# Fitting a nanobody to a Tegunavirus phage protein

How does a binder grip a surface that mixes oily side chains with polar groups? Covering hydrocarbon is favorable only if the shapes fit, and a polar group that loses its water needs a new partner. Our target, a phage protein from Tegunavirus, poses this problem across a patch of strands and loops.

Target sequence: MKFRIGHTVEVVGSHNPNSGKTGVIISLPGVLPEPFNKTHAIVSINDYQYSVKLTDLKRVRIEPAFAVQDEVVVNTYTHPMNGATGVVVQKWHSGGRSQYLVVDGNYGIFNEDELSSK

Starting nanobody (VHH): EVQLVESGGGLVQPGGSLRLSCTTSTSIFRFVAMGWYRQAPGKQRELVASILILGETAYADSMKGRFTISRDNARNTVFLEMNNLTTEDTAVYYCNARRVAGGGTAVDYWGQGTQVTVSS

Co-folded model of the target and the binder:
Amino acid sequence: MKFRIGHTVEVVGSHNPNSGKTGVIISLPGVLPEPFNKTHAIVSINDYQYSVKLTDLKRVRIEPAFAVQDEVVVNTYTHPMNGATGVVVQKWHSGGRSQYLVVDGNYGIFNEDELSSK
Amino acid sequence: EVQLVESGGGLVQPGGSLRLSCTTSTSIFRFVAMGWYRQAPGKQRELVASILILGETAYADSMKGRFTISRDNARNTVFLEMNNLTTEDTAVYYCNARRVAGGGTAVDYWGQGTQVTVSS
């Protein structure tokens, strides 16, 4: 699995004191002295910098809350569809979040937090 | 300002032992790694030992088994215990502390060095 600066990761590995915690990669391997420079990334957890083996990291996957053909309620006060029930007709992942095209005679693009289940 | 102060160097006979200390002016938990380097006359500075924020250690091959890096977290101090010294260990020993700055780049802090001389 390929990691990049800015990825949200979970520390795994039962021997790591931070196991189970999540953080953000702030450096890829290369910043530490040998031999750690080949195997360790730097992860920011609660504003502290930790050196963590890549093998002790997994990416946090964001599961979309809604699927195509789900019926949803729009909860966006500034949008003409606010309060309407629509159908998800497309979804995609952009900028680290799920977005949805919702149709109910009209249409709109909404973030996940702007929708609820019918 | 981060400051590193080494101590414990000196003159010792071959086969002898020394313990170097490096105390930081700030918490050692501000650094992703600390370590010891050395530079003999006419040679380039070389890594001797390193210790990561969570306690993992590594040693240059020629020092393995003779040198031990350790730390006292409460006193913000890193140690290098050197045993069975030979004249080839004569050098200035430097403490290093490293953190990561914006963009993922290393920032190093160095001590002034402490002289170790192994001579009959």

All structures and outcomes here are a structural model's predictions, plausible but unverified by experiment. Each mutant changes the binder and is compared with its parent, the best design so far. Numbering is sequential along each chain and follows no antibody scheme.

## 1. Position 56

Is the mutant with isoleucine in place of Glu56 an improvement over the parent?

Result: No, it is predicted to be a large step backward. In the parent, this CDR2 glutamate rests against target Phe36 and hydrogen-bonds to target His40. The mutant has no reliable pose, perhaps because a hydrocarbon side chain cannot make that bond.

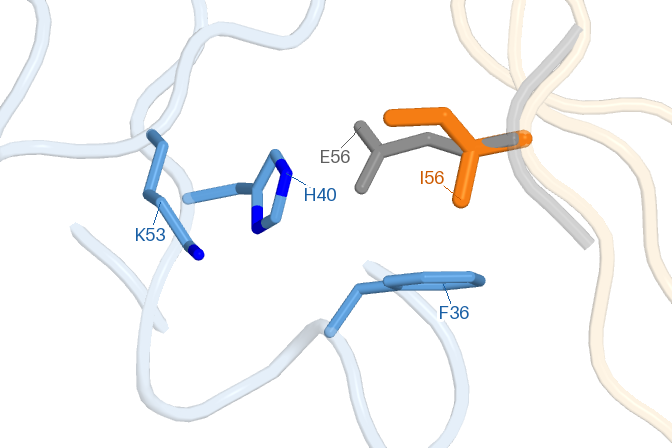
Isoleucine (orange) in place of Glu56 (gray), with target Phe36, His40 and Lys53 (blue). Only one of the repeated predictions is pictured each time, with dashes for its possible hydrogen bonds; the description keeps to bonds found in a majority of the models.

## 2. Positions 32 and 100

Could alanine in place of Val32, with tyrosine in place of Val100, boost affinity?

Result: No, predicted binding falls sharply. Both parent valines, from CDR1 and CDR3, meet target Ile42 and Gln49. The mutant cannot be placed confidently; alanine may leave a gap, or tyrosine may crowd the site.

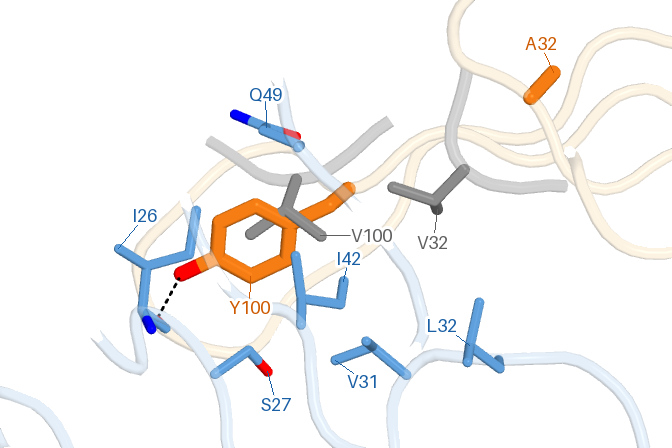
Alanine and tyrosine in place of Val32 and Val100, with target Ile26, Ile42 and Gln49.

## 3. Positions 50 and 54

Does threonine in place of Ser50, with histidine in place of Leu54, strengthen binding?

Result: No, modelled binding stays about the same. In CDR2, Thr50 keeps target Pro33 and adds Phe36, while His54 keeps target Pro17 and Tyr50 and hydrogen-bonds to Asn18. The cost of stripping water from histidine may offset these additions. The parent stays.

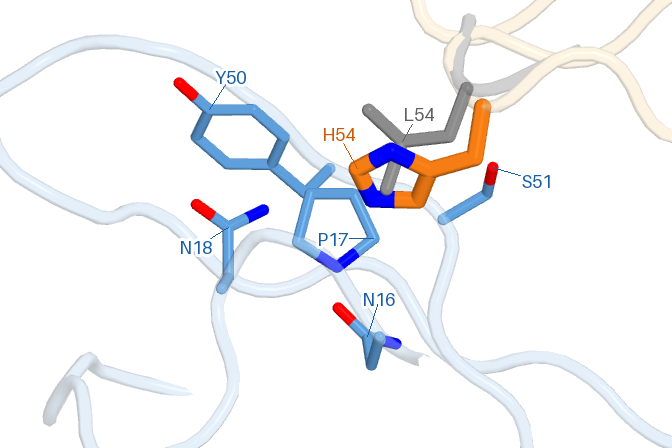
Histidine in place of Leu54, with target Pro17, Asn18 and Tyr50.

## 4. Positions 56 and 57

Does glutamine in place of Glu56, with asparagine in place of Thr57, hurt or help?

Result: It hurts predicted binding, and the pose becomes uncertain. Thr57 only grazes target Phe36 in the parent. Glutamine could still hydrogen-bond to target His40, so glutamate's charge may matter, though either mutation could be responsible.

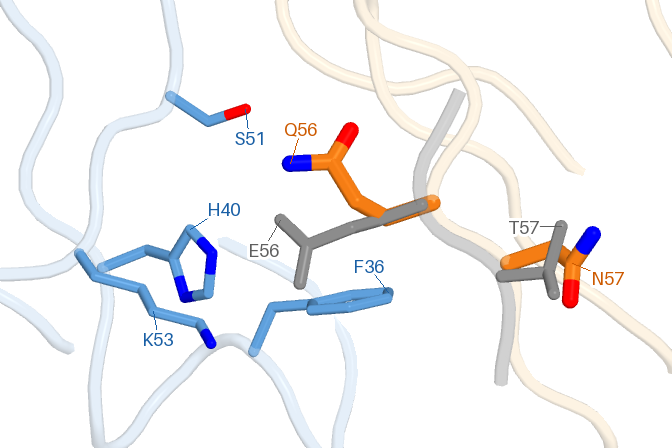
Glutamine and asparagine in place of Glu56 and Thr57, with target Phe36 and His40.

## 5. Positions 32 and 50

Is isoleucine in place of Val32, with glycine in place of Ser50, an improvement?

Result: No, the prediction is far worse, with no dependable pose. The parent's Val32 nestles among target Leu32, Ile42 and Gln49, and its Ser50 meets target Pro33. Isoleucine might overfill its space, or glycine might loosen CDR2.

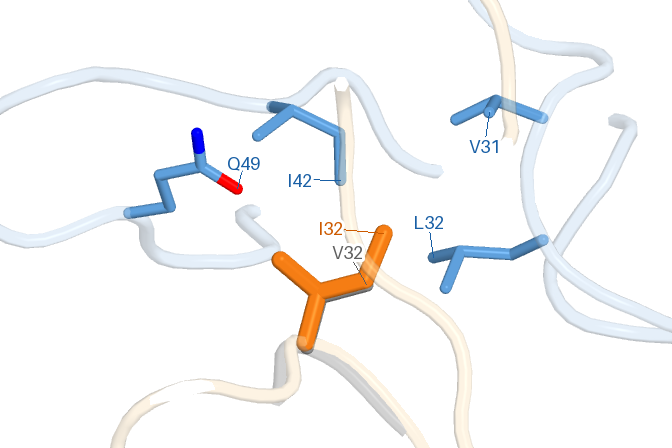
Isoleucine in place of Val32, with target Leu32, Ile42 and Gln49.

## 6. Positions 58 and 99

Could valine in place of Ala58, with glutamine in place of Arg99, boost affinity?

Result: No, binding is expected to weaken, and the pose is unresolved. In the parent, Ala58 lies against target Pro35 and Phe36, whereas Arg99 merely brushes target Gln49. Crowding at position 58 is plausible but unproven.

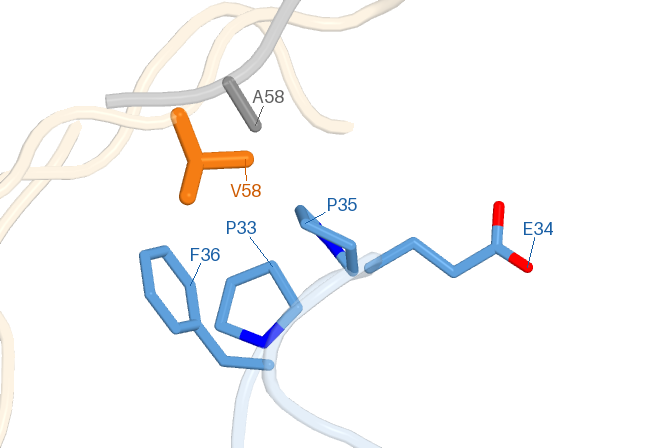
Valine in place of Ala58, with target Pro35 and Phe36.

## 7. Positions 53 and 56

Does serine in place of Ile53, with isoleucine in place of Glu56, strengthen binding?

Result: No, computed binding gets much weaker, with no convincing pose. The parent's Ile53 leans on target Tyr50, and its Glu56 bonds to target His40. Isoleucine at 56 is already very damaging alone, so serine's effect is unknown.

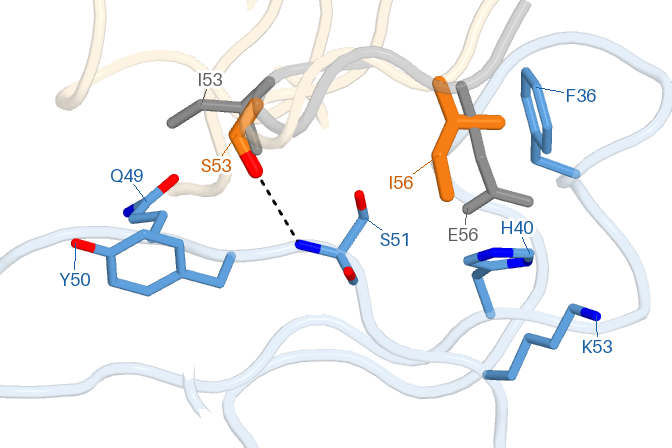
Serine and isoleucine in place of Ile53 and Glu56, with target Phe36, His40 and Tyr50.

## 8. Position 103

Does aspartate in place of Gly103 hurt or help?

Result: Neither; predicted binding stays about level, and the parent is kept. This CDR3 glycine hardly reaches target Ile5, and aspartate finds no lasting partner, so its charge probably stays in water.

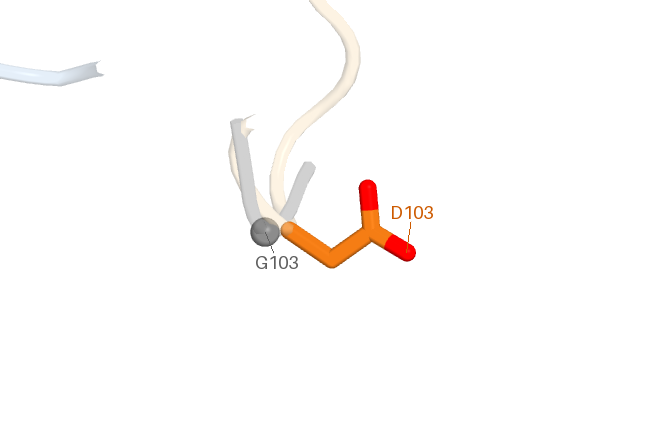
Aspartate in place of Gly103, with no target residue near enough to draw.

## 9. Positions 32 and 99

Is serine in place of Val32, with leucine in place of Arg99, an improvement?

Result: No, it is a large predicted setback, without a trustworthy pose. Arg99 is peripheral in the parent, while Val32 meets the target's oily Leu32 and Ile42. Small, polar serine probably suits them poorly, though the second mutation may contribute.

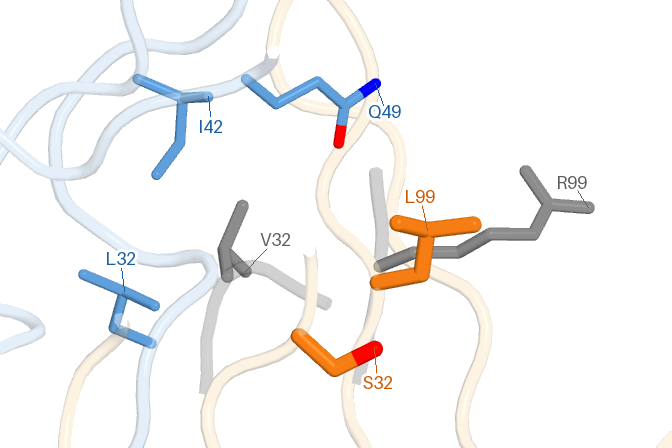
Serine and leucine in place of Val32 and Arg99, overlaid on the parent's pose, with target Leu32, Ile42 and Gln49.

## 10. Positions 98 and 100

Could lysine in place of Arg98, with isoleucine in place of Val100, boost affinity?

Result: Yes, predicted binding improves, and both mutations carry forward. Lys98 keeps the hydrogen bond to target Val31's backbone and adds packing against target Val31 and Leu32. Ile100 retains target Ile26, Val31, Ile42 and the backbone bond to Gln49, and now also presses on target Ser27 and Gln49. One extra carbon may fill space that tyrosine would overfill, but neither mutation is tested alone.

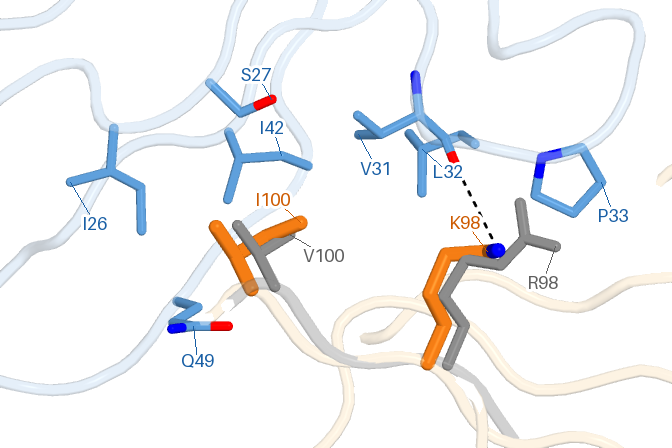
Lysine and isoleucine in place of Arg98 and Val100, with target Ile26, Val31, Ile42 and Gln49.

## 11. Position 52

Does arginine in place of Leu52 strengthen binding?

Result: No, modelled binding gets far weaker, and no clear pose emerges. Leu52, in CDR2, sits against target Leu32, Phe36 and His40. A long, charged side chain probably fits badly in that largely nonpolar space.

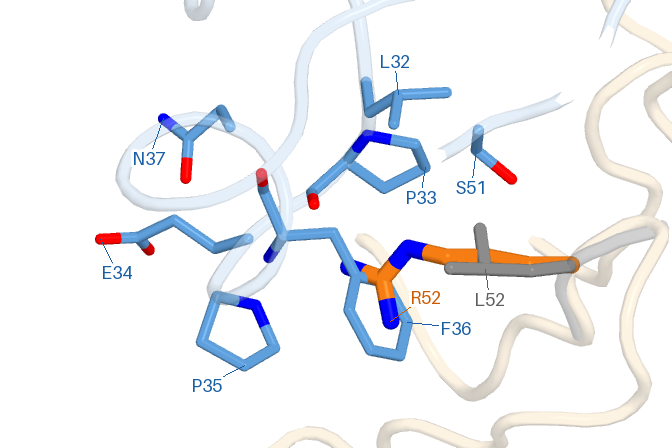
Arginine in place of Leu52, overlaid on the parent's pose, with target Leu32, Phe36 and Ser51.

## 12. Position 56

Does valine in place of Glu56 hurt or help?

Result: It badly hurts predicted binding, leaving the pose uncertain. Like isoleucine, valine cannot reproduce glutamate's hydrogen bond to target His40, and an oily neighbor for target Phe36 apparently does not compensate.

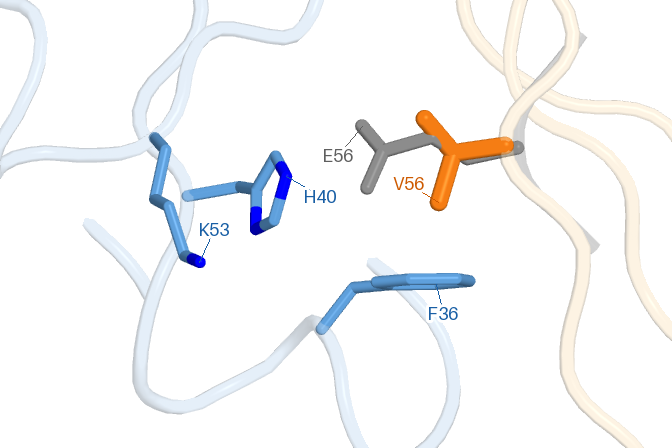
Valine in place of Glu56, with target Phe36, His40 and Lys53.

## 13. Position 33

Is leucine in place of Ala33 an improvement?

Result: No, it is predicted to be on par, so the parent stays. This CDR1 alanine skims target Leu32 and Pro33; leucine engages both, plus Phe36. Elsewhere, Phe29 gains target Tyr48 and Val32 gains target Tyr50 and Ser51. However, binder Val32 and Leu52 lose target Leu32, and binder Ser50 loses target Pro33. The changes seem to cancel.

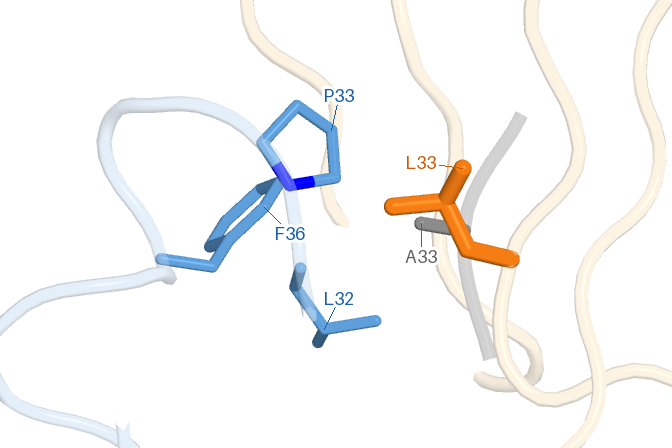
Leucine in place of Ala33, with target Leu32, Pro33 and Phe36.

## 14. Positions 29 and 33

Could leucine in place of Phe29, with isoleucine in place of Ala33, boost affinity?

Result: Yes, computed binding improves, and both mutations join the parent. Leu29 settles onto target Tyr48, which phenylalanine only brushes, and Ile33 covers target Leu32, Pro33 and Phe36. Binder Val32, Leu52 and Ile53 gain target Tyr50, Ser51 and Tyr48, respectively, while Ser50 loses target Pro33 and Leu52 loses target Leu32 and His40. The hydrophobic fit may be better, but the credit belongs to the pair.

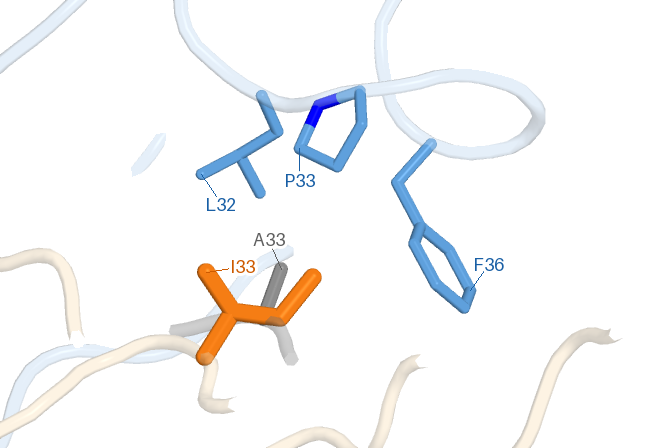
Isoleucine in place of Ala33, with target Leu32, Pro33 and Phe36.

## 15. Position 52

Does isoleucine in place of Leu52 strengthen binding?

Result: No, predicted binding gets weaker. Both isomers touch target Phe36 and Ser51, so the contacts do not explain the loss.

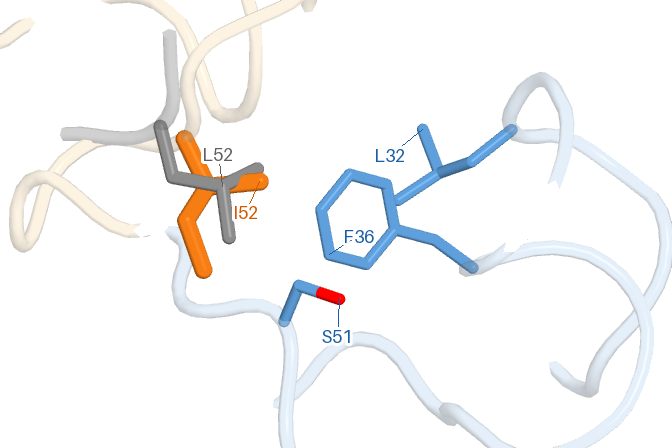
Isoleucine in place of Leu52, with target Leu32, Phe36 and Ser51.

## 16. Position 104

Does tyrosine in place of Gly104 hurt or help?

Result: It hurts modelled binding. This CDR3 position trades a backbone hydrogen bond to target Ser27 for packing against target Ile5 and Ile26. Lys98 also recovers its contacts with target Val31, which have lapsed in the parent. Perhaps the loop needs glycine's flexibility more than these gains.

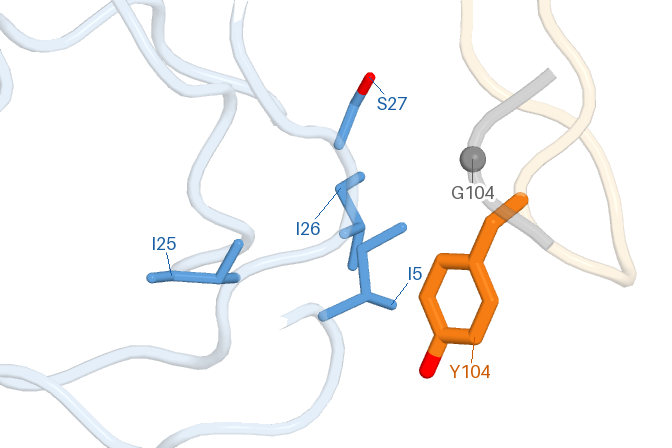
Tyrosine in place of Gly104, with target Ile5, Ile26 and Ser27.

## 17. Position 52

Is threonine in place of Leu52 an improvement?

Result: Yes, it is a predicted improvement, and it is kept. Thr52 holds target Phe36 but releases Ser51. In CDR3, Lys98 regains its bond and packing with target Val31, which binder Ala106 now touches and Ile100 leaves; Gly104 loses its bond to target Ser27. Since the larger isoleucine and arginine both do worse than leucine, a smaller residue may let the binder settle better.

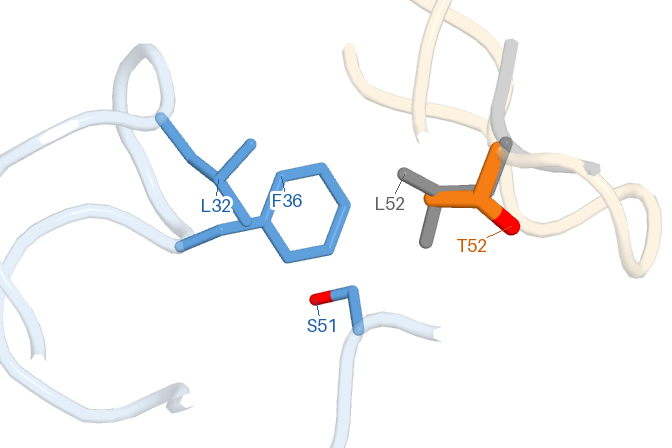
Threonine in place of Leu52, with target Leu32, Phe36 and Ser51.

## What does this target want?

The best design overall: EVQLVESGGGLVQPGGSLRLSCTTSTSILRFVIMGWYRQAPGKQRELVASITILGETAYADSMKGRFTISRDNARNTVFLEMNNLTTEDTAVYYCNAKRIAGGGTAVDYWGQGTQVTVSS

It carries Leu29, Ile33, Thr52, Lys98 and Ile100, and is predicted to bind far better than the start, with moderate confidence in its interface.

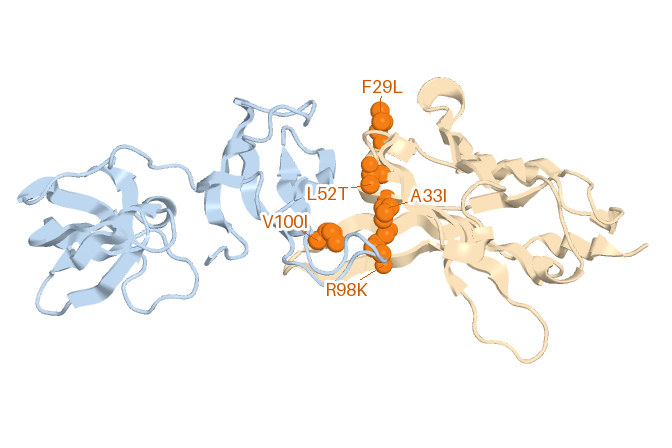
The final complex, with the target pale blue, the binder pale orange and the mutated side chains as orange spheres.

The predictions favor medium-sized aliphatic side chains over the target's oily patches: Ile33 on target Leu32, Pro33 and Phe36, and Ile100 on target Ile26 and Ile42. Binder Leu29, Val32, Ile53 and Leu54 together cover target Tyr48 and Tyr50. Hydrogen bonds complete the fit, from Lys98 to target Val31's backbone and from Ile100's backbone to target Gln49.

They also favor compact threonine at binder position 52, glycine at 104 and glutamate at 56, although that glutamate is not among the final design's main contacts. They disfavor hydrophobic replacements at 56, arginine or isoleucine at 52, and tyrosine at 104. Paired mutations suggest, less firmly, keeping Val32 and Ala58 and avoiding tyrosine at 100. Added contacts alone do not guarantee better predicted binding, so judge each side chain by what happens across the whole interface.